# Shaping a nanobody against a bacterial nuclear transport factor 2 family protein

Our target was a bacterial nuclear transport factor 2 family protein: MASLKEAIEDLFNNRLLTAEEAVDRHFAPTFRQRVNGSWIDRASFLAAIVSLRASVDRVEVTVLDELSEGSRYAERHLIDLSKRDGKQLRQEVYVFAQRADDGRFGQIEETTLALGA

Our starting binder was this nanobody: QVQLQESGGGLVQPGSSLRLSCAASGFTFEDYNMHWVRQAPGKGPEWVSIIRTDSSNANYATSVKGRFSISRDNPSKTLYLQMNSLRPEDSAVYYCARDNDDLVHLDPKELFKYRGQGTQVTVSS

In silico complex, binder last:
């Protein structure tokens, strides 16, 4: 079963995959995500990944904590995004996730903390 | 200031076609991916389609794939949505949206914050 870090690397860094292929690899057909209190369905998530792939050159994920128990998964990480226009973004991300029976993510809830440069 | 103005909606019967237009100003249109998003009464926004800056790649929500076609004309700064074989469940306000290039996380409010007033599409017998 892939970690969230591995999924993020396929979403942004693996140029051999389309956004659709990366999403299909890691996220179940019923996937939905909650980000800072707001829900986003799978179709909107895919659209966001397509959009971000156009502006993000590369991401670097540093895992700070990771836990798994049955179908439950949790990860705390730092993510550094290098934008194509030269901008750099850094966030600390706290994630609780539920896996589907096939090991793909069925649901993710997360909060983000923006970090200065 | 980003300005987007949708038009071309209307009341039509099931099986009909409509073409929506979106006039863009206040930004360099050709530098941005563009979206169509729709919202039915009492529901959250539903992403419909994206077209990339070079027009070579488009993606569609599963519910509209094969029936809808997104296109753009960069010289006239216009985005289009050709909707064929319309169904009652396609009834919604349709919004044109520009990518948010300052997006830092996948918050729905931030994803489509640059959008127009919308145009109503109603499919009923």
């Amino acid at each position: 079963m892939a970690s969230l870090k591995e999924a993020i690397e396929d979403l942004f860094n693996n140029r051999l995959l389309t956004a659709e292929e990366a999403v299909d690899r890691h996220f179940a057909p019923t996937f939905r995500q909650r980000v800072n209190g707001s829900w986003i369905d799978r179709a909107s998530f895919l659209a966001a990944i397509v959009s971000l792939r156009a502006s993000v050159d590369r991401v670097e994920v540093t895992v700070l904590d990771e836990l798994s128990e049955g179908s439950r998964y949790a990860e705390r990480h730092l993510i550094d995004l290098s934008k194509r226009d030269g901008k750099q973004l850094r966030q600390e991300v706290y994630v609780f996730a539920q896996r589907a029976d096939d090991g793909r993510f069925g649901q993710i809830e997360e909060t983000t903390l923006a970090l200065g440069a | 200031q980003v300005q987007l103005q949708e038009s071309g909606g209307g009341l039509v019967q099931p099986g009909s076609s409509l073409r929506l237009s979106c006039a863009a100003s206040g930004f360099t249109f050709e530098d941005y991916n563009m979206h169509w998003v729709r919202q039915a009464p009492g529901k959250g926004p539903e992403w419909v389609s994206i077209i990339r800056t070079d027009s070579s790649n488009a993606n569609y929500a599963t519910s509209v794939k094969g029936r809808f076609s997104i296109s753009r004309d960069n010289p006239s700064k216009t985005l289009y949505l050709q909707m064929n074989s319309l169904r009652p469940e396609d009834s919604a306000v349709y919004y044109c949206a520009r990518d948010n290039d300052d997006l830092v996380h996948l918050d729905p409010k931030e994803l489509f914050k640059y959008r127009g007033q919308g145009t109503q599409v109603t499919v009923s017998s």

Let's look at the site, numbering each chain sequentially rather than by an antibody scheme. A target helix, spanning Ala43 to Ser55, met the binder's framework Trp47 and its CDR2 and CDR3 loops. Target Glu20 lay beside CDR2, while CDR3 also reached target strands bearing Val35, Ile40, Lys83, Lys87 and Gln91.

Every structure and binding outcome here was predicted from computer models, not measured.

## Arg52Glu, Ala58Pro, Leu103Pro and His105Phe

These four changes likely left complex formation about the same. Binder Arg52, Leu103 and His105 had rested on target Val50, Leu52 and Val35, respectively, while Ala58 had no consistent partner. The variant could not be placed reliably, so contacts cannot explain the tie. The starting design remained the current lead.

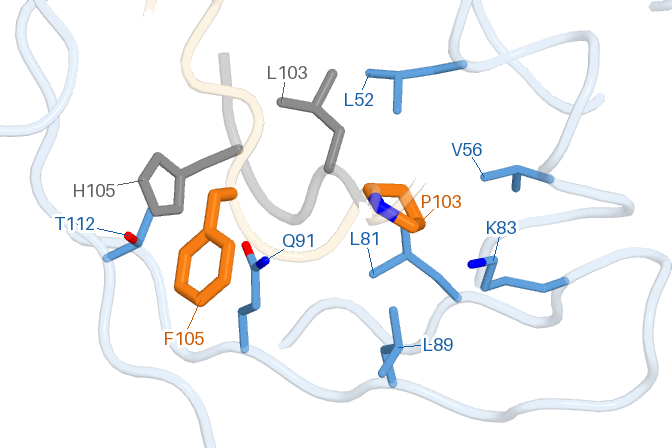
His105Phe and Leu103Pro, with old side chains gray, new ones orange, and target residues including Leu52 and Gln91 blue. Only one of the repeated predictions is pictured each time, with dashes for its possible hydrogen bonds; the text counts only contacts that most of the models share.

## Asn33Arg, Asp99Ser, Asp101Asn and Asp107Phe

Here the changes lowered predicted binding. In CDR3, Asp99 had hydrogen-bonded to target Ser51, and the Asp101 backbone to target Lys83; binder Asn33 and Asp107 made only glancing contacts. The new arrangement was uncertain, but removing three negative charges and adding a positive one may have suited this lysine-bearing site poorly.

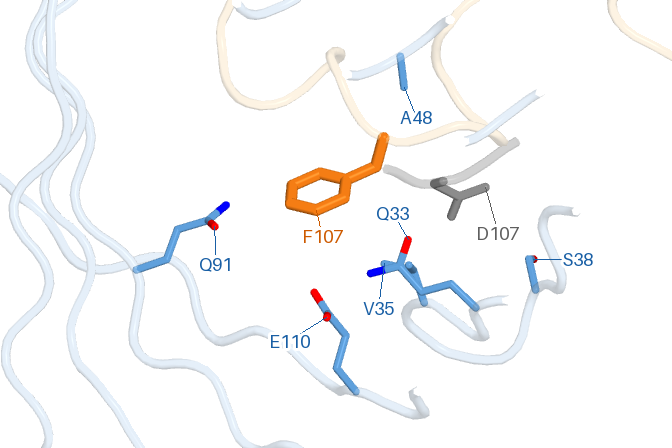
Asp107Phe laid onto the earlier pose, near target Gln33, Val35 and Ser38.

## Asp99His, Leu106Tyr, Asp107Ser and Pro108Ile

Carrying these CDR3 changes, the modelled complex appeared less stable than the current lead. Binder Leu106 had nestled against target Ile40, Phe45 and Ala48, and Pro108 against target Ser38 and Ile40. Tyrosine may have crowded that patch, or histidine broken the bond to target Ser51, but no dependable structure emerged.

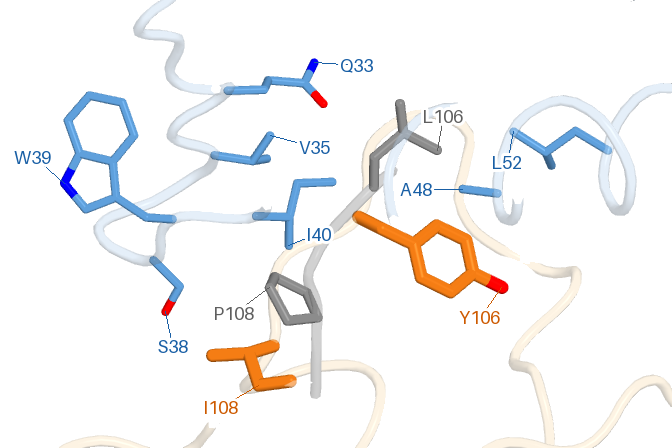
Leu106Tyr and Pro108Ile with target Ser38, Ile40 and Ala48.

## Val104Thr and His105Thr

With these two threonines, the binder was predicted to hold the target far more firmly, and became the current lead. The Val104 backbone had bonded to target Gln91, and His105 had leaned on target Val35. Both threonines merely brushed target Leu89, with Thr105 also grazing Gln91.

So where was the gain? The binder shifted: its His35 now bonded to target Ser51, its Leu103 backbone bonded to target Lys83, and its Leu106 left target Ala48 for Leu81. The compact, polar threonines may have helped indirectly, by letting CDR3 settle differently.

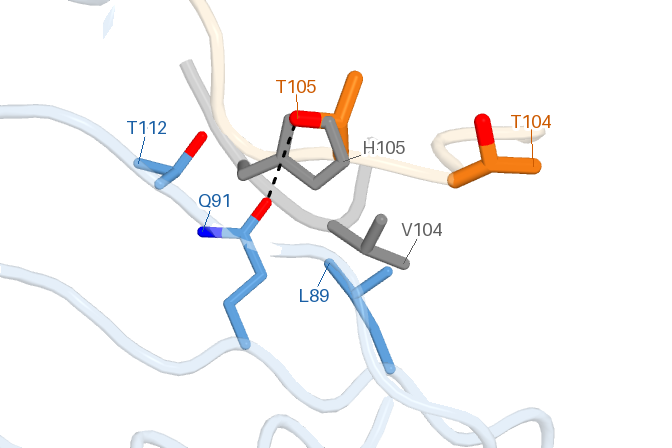
Val104Thr and His105Thr near target Leu89, Gln91 and Thr112, with the old binder laid onto the new pose.

## Arg52Gly, Asp99Tyr and Leu106Ile

Introducing these changes was expected to lower binding sharply. In the current lead, Arg52 formed a salt bridge with target Glu20, Asp99 bonded to target Ser51, and Leu106 sat among target Leu52, Ile79, Leu81 and Leu89. Glycine cannot make that bridge, a plausible cost, although the variant's placement was unresolved.

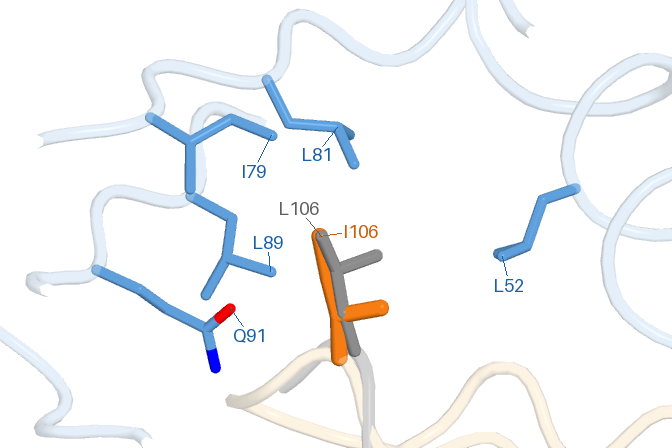
Leu106Ile with target Leu52, Ile79, Leu81 and Leu89.

## Asn33Trp and Asp107Leu

For this variant, the computed verdict was a greatly impaired binder. In CDR1, Asn33 had skimmed the target helix; tryptophan instead met target Arg84 and Asp85, with the binder docked differently. Binder Asp107 had contacted target Val35 and hydrogen-bonded to Asn36, a bond leucine's side chain cannot make. The new contacts apparently did not compensate.

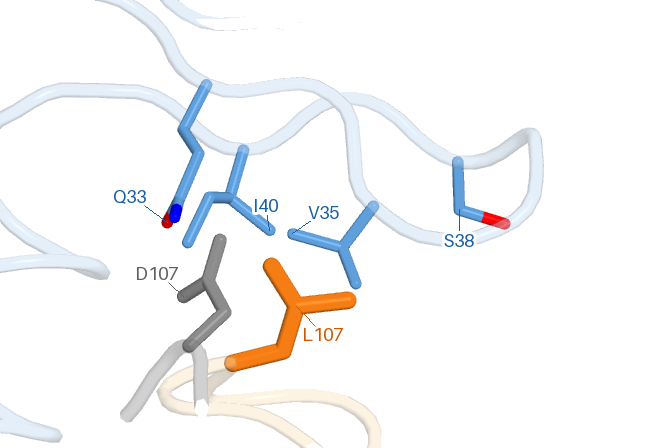
Asp107Leu near target Gln33 and Val35, with the old binder laid onto the new pose.

## Asn33Tyr, Leu106Thr, Pro108Leu and Phe112Leu

This set likely favored complex formation, and all four changes were carried forward. Binder Tyr33 lay against target Val50 and Ala54, nonpolar surface that asparagine had only skimmed. Thr106 left the target's leucine-rich patch for Phe45 and Ala48, and hydrogen-bonded to target Gln33. Leu108 kept target Ile40 and traded Val35 for Ser44, while binder position 112 had no lasting contact either way. Together, the gains seemingly outweighed lost bonds, including binder His35 to target Ser51.

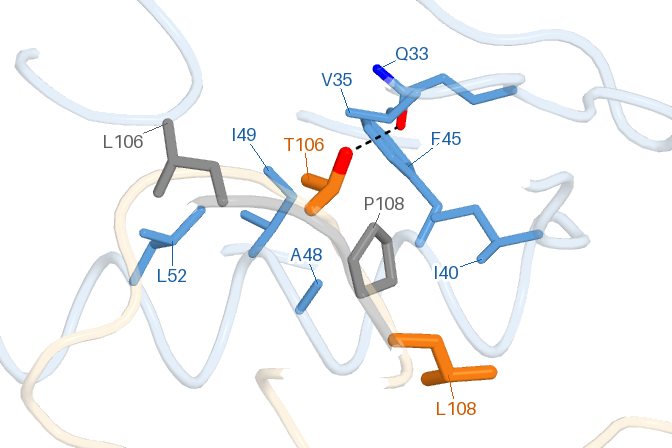
Leu106Thr and Pro108Leu near target Gln33, Ile40 and Phe45, with the old binder laid onto the new pose.

## Arg52Ser, Leu103Phe and Leu108Ile

Here the changes reduced predicted binding. The short Ser52 lost arginine's hold on target Glu20 and Val50, and Ile108 came away from target Ile40 and Ser44. As the binder shifted, its residue 103 moved from target Leu52 to Gln91, Thr112 and Ala114, apparently too little in return.

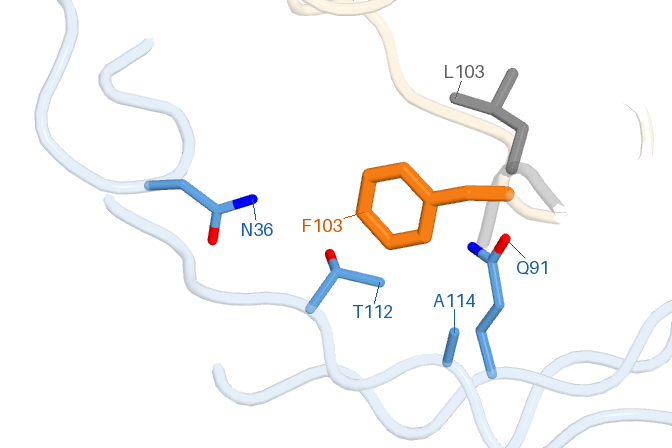
Leu103Phe near target Gln91, Thr112 and Ala114, with the old binder laid onto the new pose.

## Tyr33His and Arg52Glu

With this pair, the modelled complex appeared far less stable than the current lead. Binder His33 kept target Ala54 but lost Val50, and binder Glu52 engaged neither Val50 nor Glu20. Reversing the charge probably replaced attraction with repulsion, just as the target valine lost two partners.

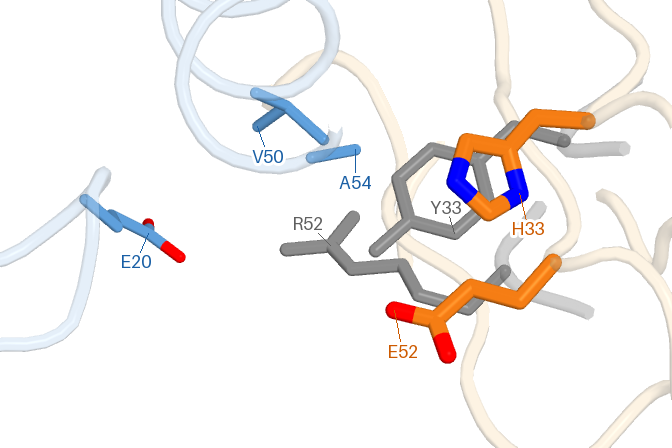
Tyr33His and Arg52Glu with target Glu20, Val50 and Ala54.

## Tyr33Phe, Arg52Tyr, Leu103Ala and Leu112Phe

So changed, the binder was predicted to hold the target less firmly. Its Phe33 and Tyr52 preserved the packing on target Val50, but tyrosine could not form the salt bridge to Glu20, perhaps the main cost. Ala103 exchanged contact with target Leu52 for a backbone bond to Lys83, and binder Phe112 found no steady partner.

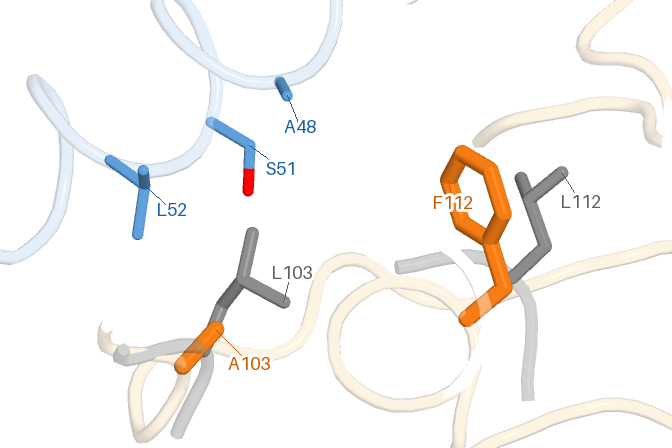
Leu103Ala and Leu112Phe with target Ala48, Ser51 and Leu52.

## Ser55Pro, Asp101Pro and Leu103Ala

Introducing this trio raised predicted binding, and the variant became the current lead. The Pro101 backbone kept the bond to target Lys83 and added one to target Ser55. Ala103 again bonded to Lys83 through its backbone, while binder Leu111 took over its contact with target Leu52. The binder's own position 55 had no regular contact before or after.

The prolines may have stiffened their loops usefully. But notice that Leu103Ala had also appeared in a losing variant; we cannot credit any one change.

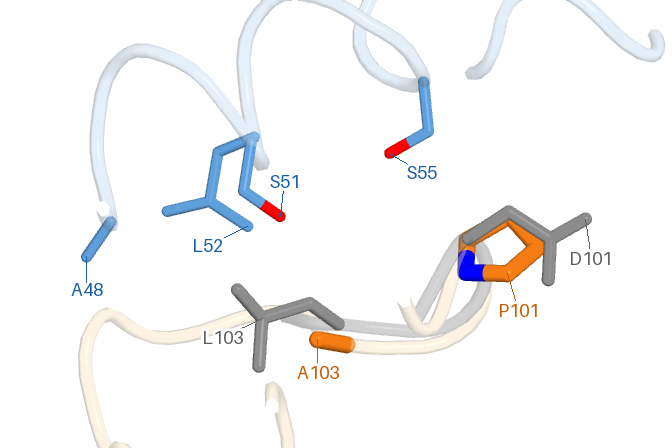
Leu103Ala and Asp101Pro with target Ser51, Leu52 and Ser55.

## Thr105Asn, Asp107Asn, Leu108Phe and Leu111Glu

These changes likely disfavored complex formation strongly. The original CDR3 residues had touched target Thr112, Val35, Ile40, and the Ala48 and Leu52 pair, respectively. Burying a charged glutamate against that nonpolar pair could be costly, though there was no trustworthy geometry to confirm it.

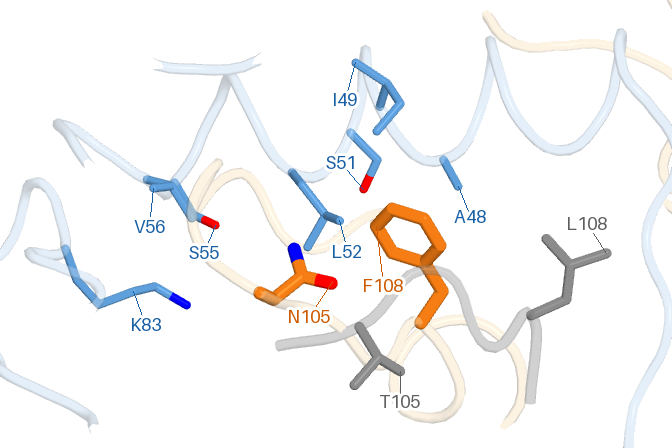
Thr105Asn and Leu108Phe laid onto the earlier pose, with target Ala48, Leu52 and Lys83.

## Arg52Tyr, Thr104Leu and Leu111Gln

The computed verdict here was a much weaker binder. Its Tyr52 left target Glu20 and Val50 for Ala54 and Arg84. Leu104 replaced threonine's hydrogen bond to target Gln91 with packing on Leu81, Leu89 and Gln91. Binder Gln111 gained bonds to target Ser51 and the Ala48 backbone. Yet the binder slid, pulling its Trp47 off target Ala43 and Ser44, so the new contacts may have displaced better ones.

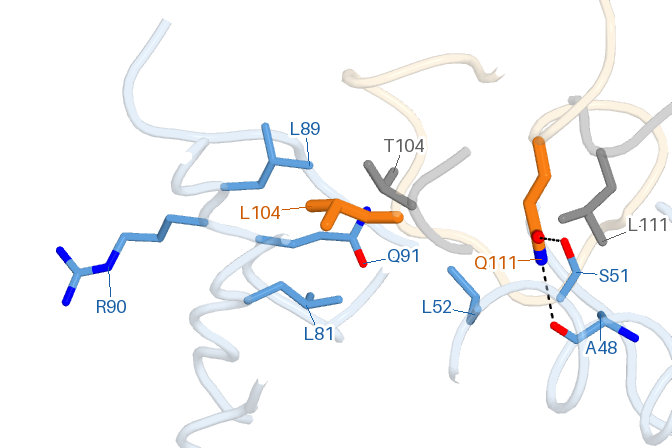
Thr104Leu and Leu111Gln with target Ala48, Ser51, Leu89 and Gln91.

## Pro101His, Thr104Tyr, Thr106Tyr and Asp107Gln

This combination likely worked heavily against complex formation. Binder His101 kept the backbone bond to target Lys83 but lost the one to Ser55. The tyrosines touched the target without the threonines' hydrogen bonds to its Gln91 and Gln33, and Gln107 only grazed target Val35 and Asn36. Bulk seemed a poor substitute for short polar contacts.

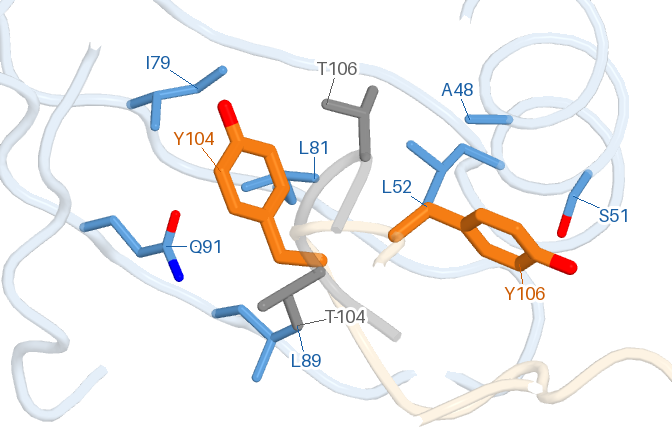
Thr104Tyr and Thr106Tyr with target Ala48, Leu52, Leu89 and Gln91.

## Tyr33Asn, Arg52Tyr, Asp99Asn and Leu112Phe

Here predicted binding fell steeply. Binder Asn33 lost target Val50 and Ala54, Tyr52 kept target Val50 without the salt bridge, and Asn99 scarcely reached target Ser51. Binder position 112 remained uninvolved. Binder Glu46 also came near target Asp41, possibly adding repulsion to a loosened grip on the helix.

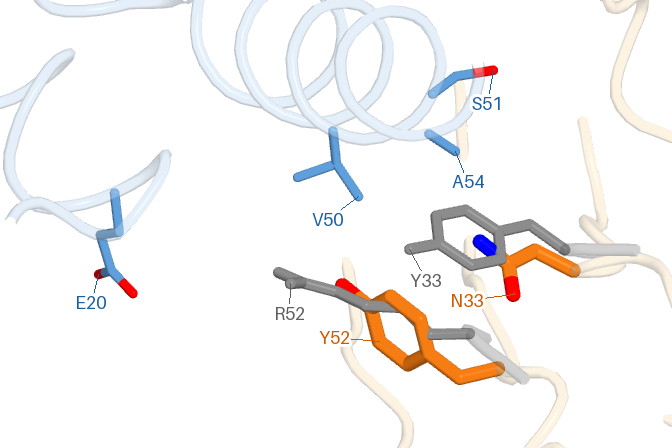
Arg52Tyr and Tyr33Asn with target Glu20, Val50 and Ala54.

## Asn59Phe, Asp107Leu and Leu111His

Carrying these changes, the modelled complex looked much less stable than the current lead. In CDR2, Phe59 pressed on target Glu20, Leu46 and Val50, which asparagine had only brushed. His111 added a bond to target Ser51, while Leu107 loosened from target Val35. Meanwhile, binder Arg52 lost its salt bridge and Ala103 its backbone bond. Perhaps the phenyl ring crowded arginine away from target Glu20.

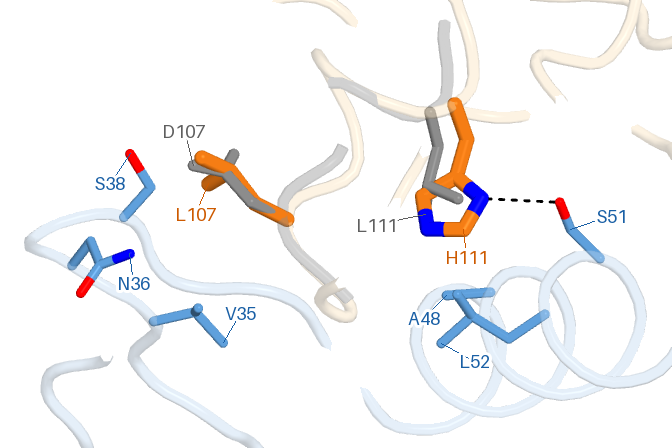
Leu111His and Asp107Leu with target Val35, Ser51 and Leu52.

## Tyr33Met, Asn59Asp, Asp99Arg and Thr105Ile

With these changes, the binder was expected to hold the target far less firmly. Its Tyr33 and Asp99 had gripped the target helix, and its Thr105 had met target Thr112. Asp59 might have repelled target Glu20, and Arg99 might have been too long for the spot beside target Ser51, but the model settled on no convincing arrangement.

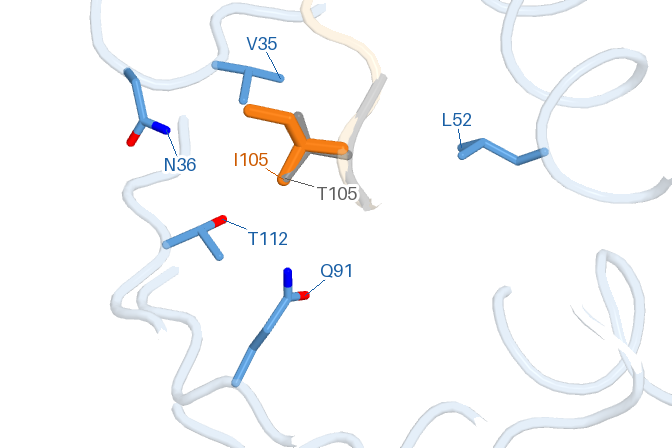
Thr105Ile with target Val35, Gln91 and Thr112.

## The final design and what this target wants

The best design came from the Ser55Pro, Asp101Pro and Leu103Ala variant, which also carried Asn33Tyr, Val104Thr, His105Thr, Leu106Thr, Pro108Leu and Phe112Leu. Its interface was modelled with confidence, and its predicted binding was far better than the start's.

Its sequence was: QVQLQESGGGLVQPGSSLRLSCAASGFTFEDYYMHWVRQAPGKGPEWVSIIRTDPSNANYATSVKGRFSISRDNPSKTLYLQMNSLRPEDSAVYYCARDNPDATTTDLKELLKYRGQGTQVTVSS

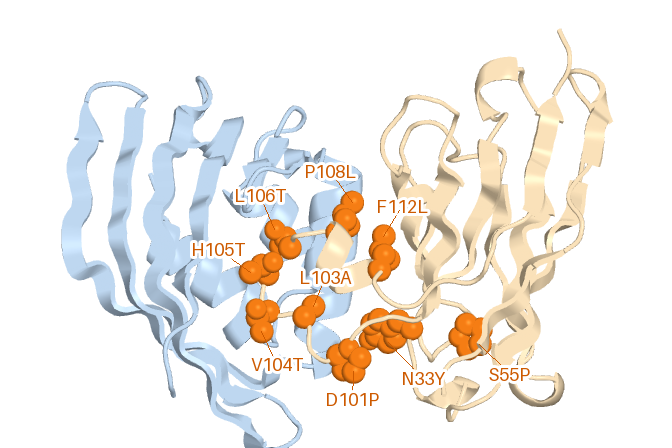
The whole final complex, with the target pale blue, the binder pale orange, and side chains that differ from the start as orange spheres.

So what should we take away, remembering that changes always came in groups? Along the target helix, the predictions favored an aromatic ring at binder position 33 over target Val50 and Ala54, Arg52 reaching target Glu20, Asp99 bonding to target Ser51, and a nonpolar Leu111 against target Ala48 and Leu52. Binder Trp47, Asp102 and Lys109 engaged the target's helix, Lys83's neighbor Lys87, and Ser38, respectively, but were never varied.

In the middle of CDR3, the predictions favored compact residues: Pro101 and Ala103 offering backbone bonds to target Lys83, and threonines at 104, 105 and 106 meeting target Gln91, Thr112 and Gln33. Beyond them, binder Asp107 and Leu108 covered target Val35 and Ile40.

They disfavored variants that broke the salt bridge to target Glu20, replaced binder Asp99 or Asp107, made position 111 polar, or swapped the threonines at 104 and 106 for bulky residues. Above all, they favored keeping the existing polar contacts over adding packing that displaced them.